# Shaping a nanobody against a Listeria immunity protein

A tryptophan on a helix, with a phenylalanine one turn away, is the landmark of this site on an immunity protein 63 domain-containing protein from Listeria. The binder is a nanobody, altered one residue at a time. All structures and effects described here come from computation, and none has been checked in the lab.

Target sequence: MKINNNAKEIILKKSEFLLHNNFKLIEITDATITFSNKKIAFIIGYERYDNVSNINVKFLEENEMFNLGWIAFVRRNQTPLPQSRLDNILELLDYAEKNYDKVTNLQFCQESREMVKDFLKE

Starting nanobody: QGQLVESGGGLVQPGGSLRLSCADAGDGFSISSMAWYRQAPGKERELVARISSSGSTYYADFVKGRFTISRDNAKSTLYLQMNSLKPEDTAMYYCARFGRSSEFLAYWGQGTRVTVSA

A model of the two together, with the target as the first chain:
């Protein structure tokens, strides 16, 4: 699946908070948009066959990657995310902007991952 | 990719019962966590119940023992037995299926309507 040009422009505009936090746009491909600030990368991508888009937050030194969709899901009391790929991405970017200090904090992301494991097993 | 089809909704009197079904045409049902959500007119969609791939269950507080979530992995079907129904239970009911912890995959069916009225 590929992001069309209109969707790319909308995503780039919604991502401006990353530029204000010293992230740089590193790469735009047919399937991904990547921002990084030397410590953390936000990787905005699409998955094959589904209505769910992925945003990953990667901690570069630690080599750990976290799914922002899961973080938002478990931290917002398992509140559903939009099925539309664009709306899903925009809601996740809004969540990241409003919760920037949390989603760029390694311990917060690690705790969120444990909450996801509990949800899936329990 | 998976496609969820809910059924079993309808009109029922207070105190009555309904059994909702959710058929999943996709692969991997047996290793997926599943849930029922509902959305009443003018309200946000809310979790009703969930069941893990191992059969562990969770229920929202408003359920109060009236509903039972279950799954049949051989038939790739999720169920919600709804007893002692109240007018407050009137809503669209949606089945949800979740992917692995390593990648977010959550999708919904089209819903089935439950109406509880005298």
């Amino acid at each position: 699946m590929k992001i069309n040009n209109n969707a790319k422009e909308i995503i780039l505009k919604k991502s401006e908070f990353l530029l204000h936090n010293n992230f740089k746009l590193i790469e735009i491909t047919d399937a991904t948009i990547t921002f990084s600030n030397k410590k953390i990368a936000f990787i905005i991508g699409y998955e094959r066959y589904d209505n769910v888009s992925n945003i990953n937050v990667k901690f570069l030194e630690e080599n750990e990657m976290f799914n922002l969709g899961w973080i938002a899901f478990v931290r917002r009391n398992q509140t559903p995310l939009p099925q539309s790929r664009l709306d899903n991405i925009l809601e996740l970017l809004d969540y990241a902007e409003k919760n920037y200090d949390k989603v760029t904090n390694l311990q917060f992301c690690q705790e969120s991952r444990e909450m996801v494991k509990d949800f899936l097993k329990e | 990719q998976g496609q969820l089809v809910e059924s079993g909704g309808g009109l029922v009197q207070p105190g009555g019962s309904l059994r909702l079904s959710c058929a999943d045409a996709g692969d991997g049902f047996s290793i997926s966590s599943m849930a029922w959500y509902r959305q009443a007119p003018g309200k946000e969609r809310e979790l009703v119940a969930r069941i893990s791939s191992s059969g562990s269950t969770y229920y929202a507080d408003f359920v109060k023992g009236r509903f039972t979530i279950s799954r049949d992995n051989a038939k790739s079907t999720l169920y919600l037995q709804m007893n002692s129904l109240k007018p407050e239970d009137t809503a669209m009911y949606y089945c949800a299926r979740f992917g692995r912890s390593s990648e977010f995959l959550a999708y919904w069916g089209q819903g089935t309507r439950v109406t509880v009225s005298a």

Numbering runs sequentially along each chain, without an antibody scheme, making the target's aromatic pair W70 and F73. Each mutant is compared with the working design, the best one so far.

## 1. F104Y

Adding a hydroxyl to the binder's CDR3 loop with F104Y is predicted to be beneficial. The starting nanobody has no reliable placement, whereas Y104 settles against target S53, G69, W70, F73 and L81. Its backbone pairs with that of target S53, and its hydroxyl hydrogen-bonds to the L81 backbone, plausibly fixing the ring in a largely hydrophobic pocket. This mutant becomes the working design.

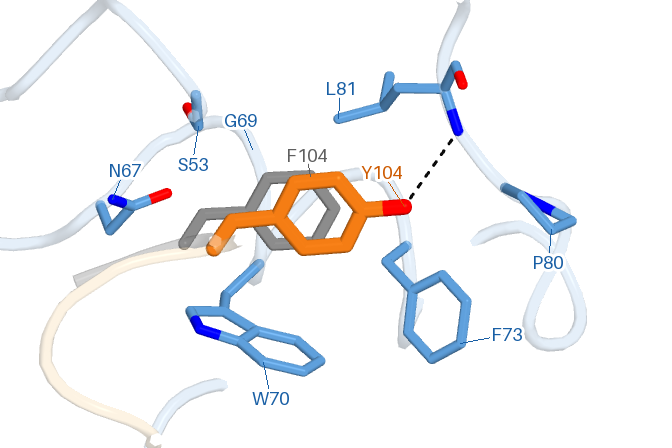
F104Y, with the old side chain in gray, the new one in orange, and target residues including W70, F73 and L81 in blue. Throughout, dashed lines are the polar contacts of just the one model drawn; the discussion ignores those that don't recur across predictions.

## 2. S101I

S101I, also in CDR3, is predicted to be neutral. Isoleucine keeps the backbone hydrogen bond to target W70 but trades serine's bonds to E122 for packing against V116 and K117. Binder S52 and S56 also lose touch with target K121. Gains and losses seem to cancel, and serine stays.

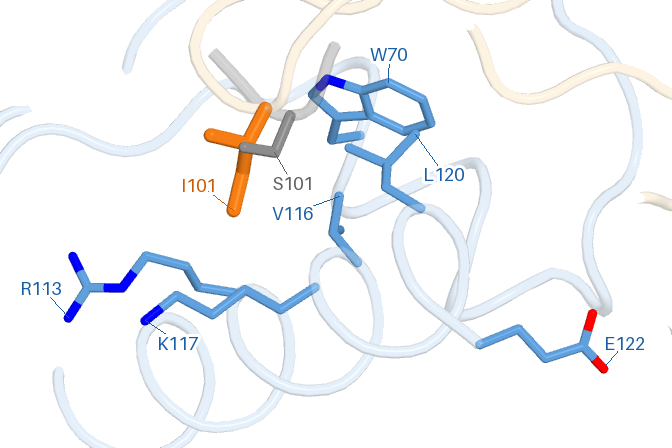
S101I beside target W70, V116, K117 and E122.

## 3. S52E

In CDR2, S52E is predicted to be severely damaging. Serine rests against target K121, but with glutamate the nanobody has no dependable pose. Despite the neighboring lysine, a longer, acidic side chain may be crowded here or repelled by target D118 and E122. The change is dropped.

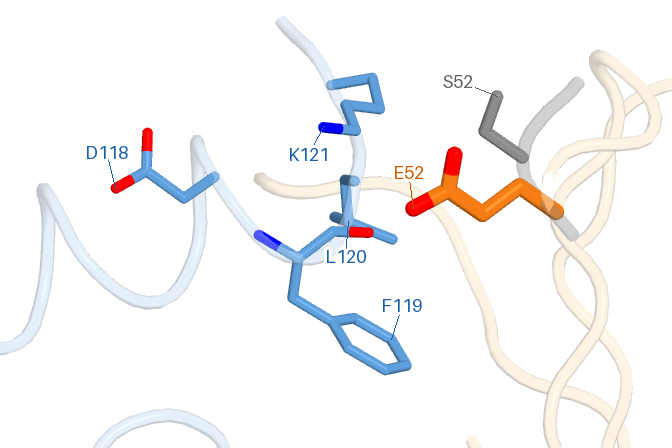
S52E with target D118, F119, L120 and K121.

## 4. A106G

Removing a CDR3 methyl group through A106G is predicted to be strongly deleterious. Alanine only grazes target N51 and Q83, so its contacts do not explain why the pose becomes uncertain. Glycine may make the loop too flexible. Alanine remains.

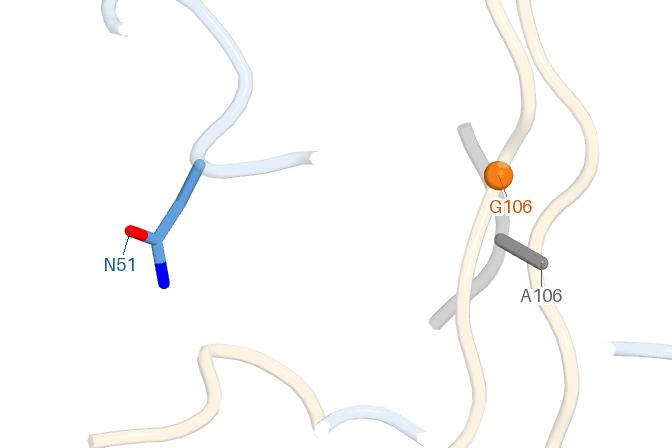
A106G next to target N51.

## 5. L105K

L105K puts a positive charge in CDR3 and is predicted to be advantageous. Leucine lies against target N51 and V52. Lysine keeps the V52 contact and adds a salt bridge to D50, while binder Y104 gains a backbone hydrogen bond to target N67. A hydrocarbon stem with a charged tip appears to suit this acidic loop, and the change is carried forward.

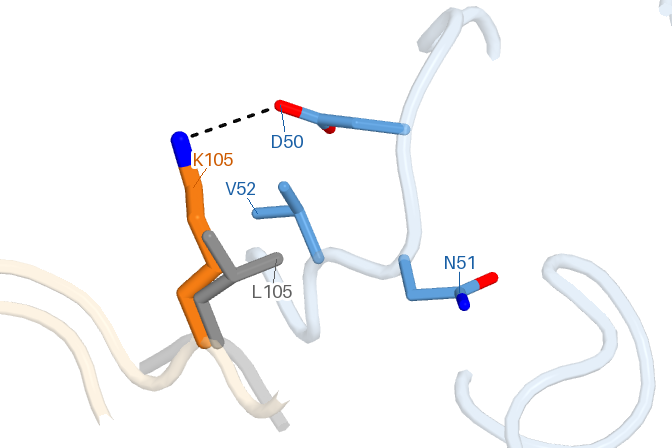
L105K alongside target D50, N51 and V52.

## 6. Y104Q

The CDR3 change Y104Q is predicted to be highly damaging. Tyrosine fills the pocket around target W70, F73 and L81, while glutamine yields no convincing placement. An amide can hydrogen-bond, but probably cannot replace the ring's broad surface. Tyrosine stays.

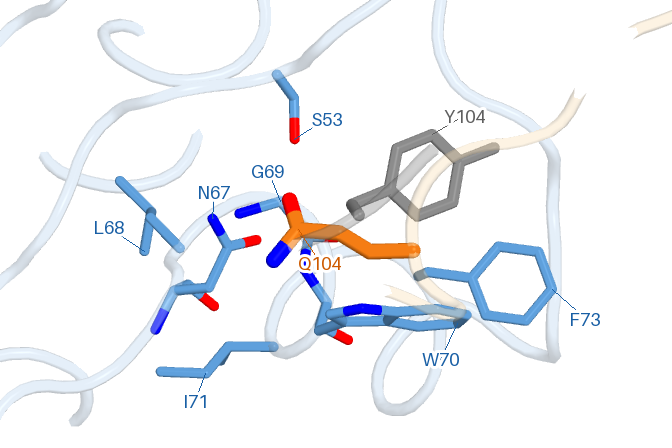
Y104Q overlaid on the earlier design's pose, near target G69, W70 and F73.

## 7. Y104F

Returning to phenylalanine with Y104F is predicted to be strongly deleterious. The ring still meets target G69, W70, F73 and L81, but the S53 contact and the hydrogen bonds to N67 and L81 disappear. The side chains differ only by the hydroxyl, suggesting that its bond to the target backbone matters greatly. The reversal is discarded.

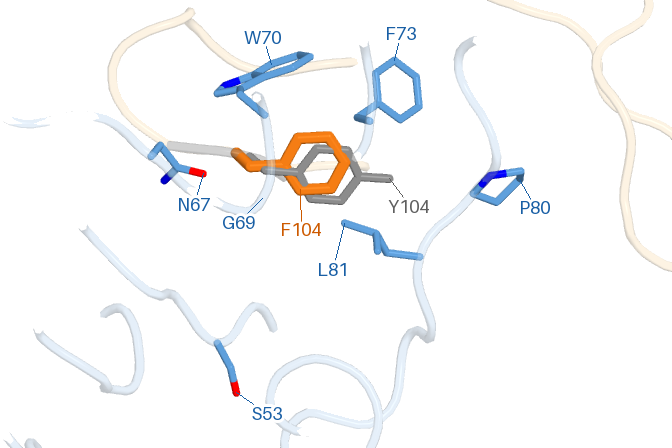
Y104F among target S53, N67, W70, F73 and L81.

## 8. K105I

Next door in CDR3, K105I is predicted to be very damaging. Lysine's salt bridge to target D50 and contact with V52 give way to an unresolved pose. Lost charge may be only part of the reason: leucine supports a pose here, so isoleucine's branching near the backbone could also hurt. Lysine is retained.

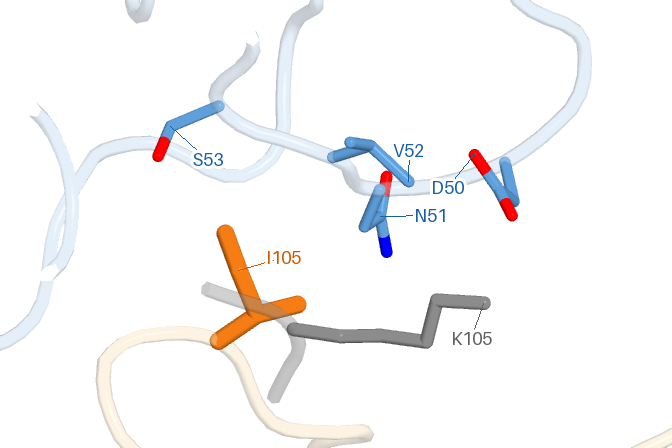
K105I superimposed on the earlier design's pose, with target D50, N51 and V52.

## 9. Y104L

With Y104L, the effect is predicted to be severely deleterious. Tyrosine's seat against target W70 and F73 is replaced by no reliable arrangement. Leucine is hydrophobic but lacks both the flat ring and the hydroxyl, so greasiness alone seems insufficient. The working design stands.

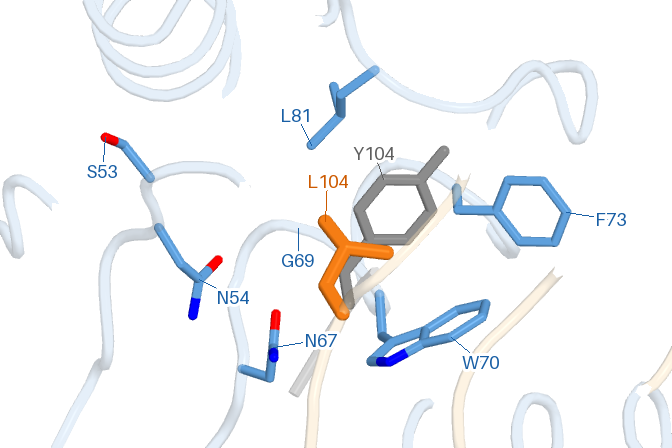
Y104L with target G69, W70, F73 and L81.

## 10. Y58R

Over in CDR2, Y58R is predicted to be beneficial. Tyrosine has no consistent target contact, and arginine merely brushes Q78, too little to explain the gain. A long, positive side chain may complement the target's acidic groups. R58 joins the working design.

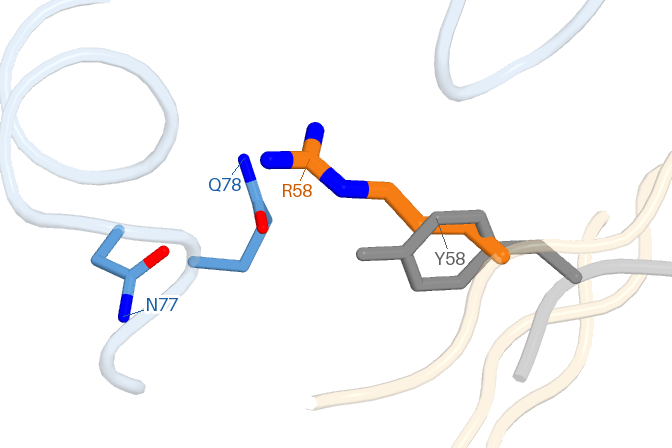
Y58R near target N77 and Q78.

## 11. S102P

Placing proline in CDR3 through S102P is predicted to be deleterious. Serine lightly touches target N67 and W70. Proline gains a backbone hydrogen bond to W70, but binder F98 loses its packing there, and binder S33 parts from target L120. Binder S52 also shifts from target K121 to E122. A stiffer loop may disturb the wider fit, and serine is kept.

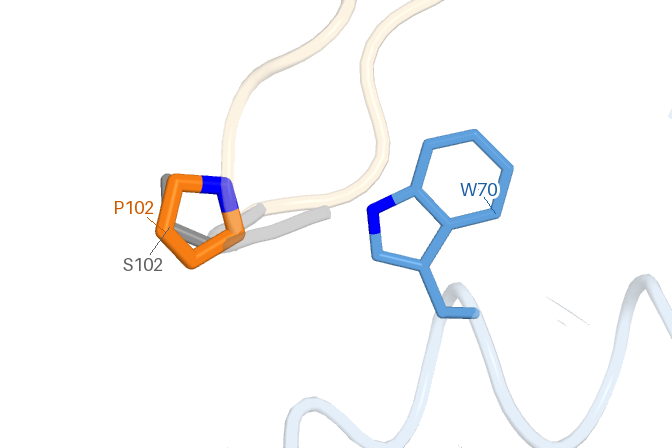
S102P beside target W70.

## 12. Y104F

Repeated with binder R58 present, Y104F is again predicted to be highly damaging. Packing against target G69, W70, F73 and L81 survives, while the hydrogen bonds to N67 and L81 do not. This strengthens the case for the hydroxyl, and tyrosine remains.

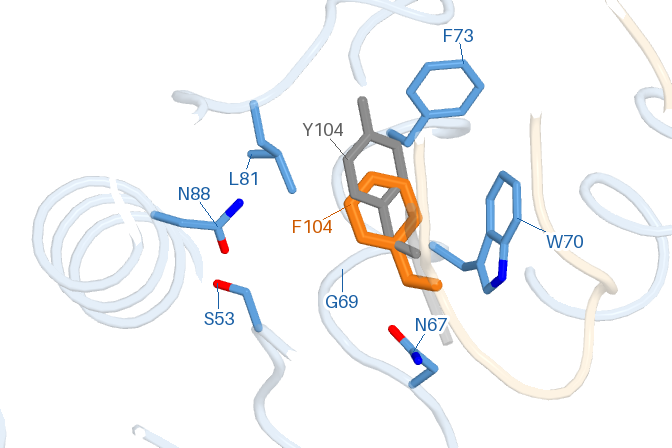
Y104F surrounded by target N67, W70, F73 and L81.

## 13. Y104M

Y104M offers the same pocket a flexible side chain and is predicted to be strongly deleterious. Where tyrosine nestles against the target's aromatic pair and bonds to L81, methionine leaves the complex ill defined. Flexibility apparently cannot substitute for a rigid ring with a polar tip. The change is rejected.

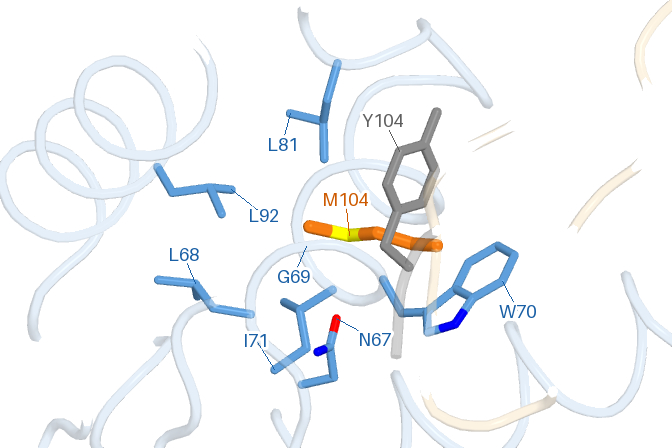
Y104M laid onto the earlier design's pose, with target G69, W70 and L81.

## 14. S33I

In CDR1, S33I is predicted to be advantageous. Serine hydrogen-bonds to the backbone of target F119 and touches L120, whereas isoleucine packs against both hydrophobic residues. Binder R50 gains a hydrogen bond to the target K121 backbone, and binder S52 moves from K121 to E122, packing there and bonding to its backbone.

In exchange, target W70 loses its contact with binder F98 and its hydrogen bond to the backbone of binder R100. A better fit to the target's C-terminal end seems to outweigh these losses, and I33 is adopted.

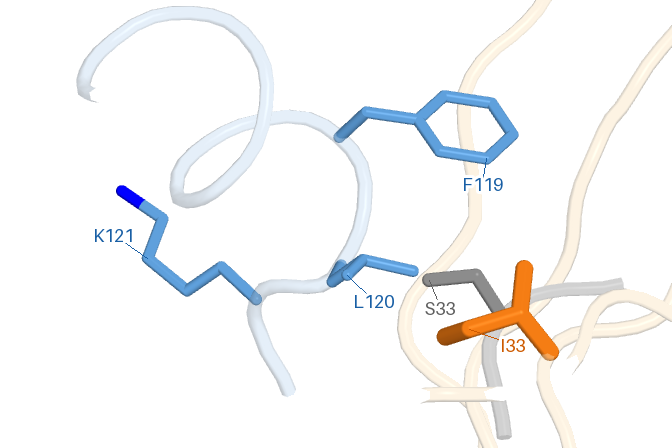
S33I with target F119, L120 and K121.

## 15. G99D

The CDR3 change G99D is predicted to be tolerated, with no net gain. Both residues only skim target W70 and L120. Binder E103 escapes the like charge of target E47, but binder K105 loses packing against target N51, perhaps offsetting that relief. Glycine stays.

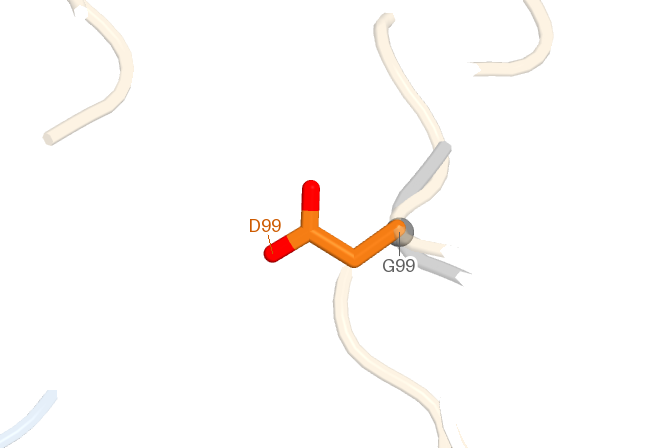
G99D, with no target residue close enough to be drawn.

## 16. Y107S

Shrinking a CDR3 side chain with Y107S is predicted to be neutral. A glancing contact with target N51 becomes one with Q83. Binder E103 swaps its proximity to target E47 for a salt bridge with R48, while binder Y104 loses its backbone pairing and packing with target S53. These shifts appear to balance, and the change is not kept.

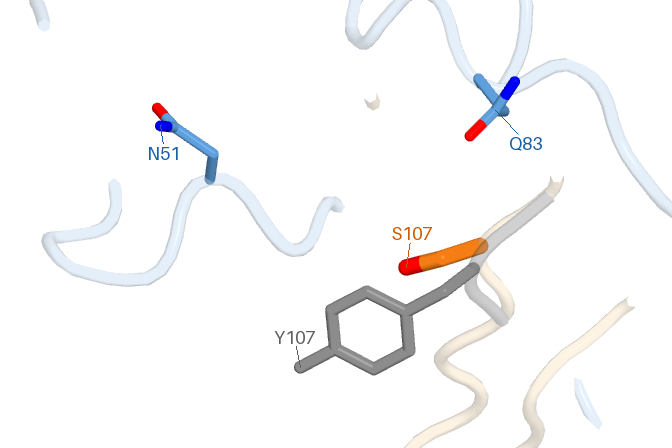
Y107S near target N51 and Q83.

## What this target wants

The best design combines F104Y, L105K, Y58R and S33I. It is predicted to be far better than the start, with a confidently modelled interface.

Final nanobody: QGQLVESGGGLVQPGGSLRLSCADAGDGFSISIMAWYRQAPGKERELVARISSSGSTRYADFVKGRFTISRDNAKSTLYLQMNSLKPEDTAMYYCARFGRSSEYKAYWGQGTRVTVSA

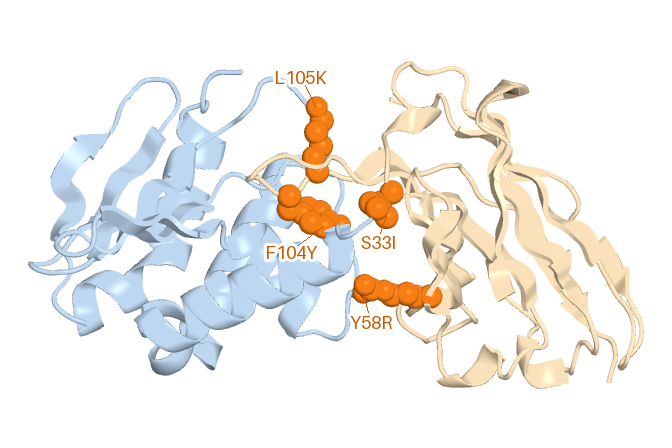
The final complex, with the target in pale blue, the binder in pale orange and side chains that differ from the start as orange spheres.

Above all, the predictions favor tyrosine at binder position 104, its ring against target W70 and F73 and its hydroxyl reaching the L81 backbone. They prefer lysine at 105, beside target N51 and V52, although its salt bridge to D50 is absent from the final model.

Facing the target's C-terminal end, they favor hydrophobic isoleucine at 33 for F119 and L120, and arginine at 58, which forms a salt bridge with target D118 in the final complex. Small, polar serines at binder positions 52 to 54 hydrogen-bond to target E122, whose charge is met by binder R100. Framework residues Y37, R45 and W108 cover target P80, though no mutant tests their importance.

The predictions argue against phenylalanine, glutamine, leucine or methionine at 104, isoleucine at 105 and glutamate at 52. They also disfavor proline at 102 and glycine at 106, suggesting that even lightly contacting CDR3 residues need to preserve the loop's shape.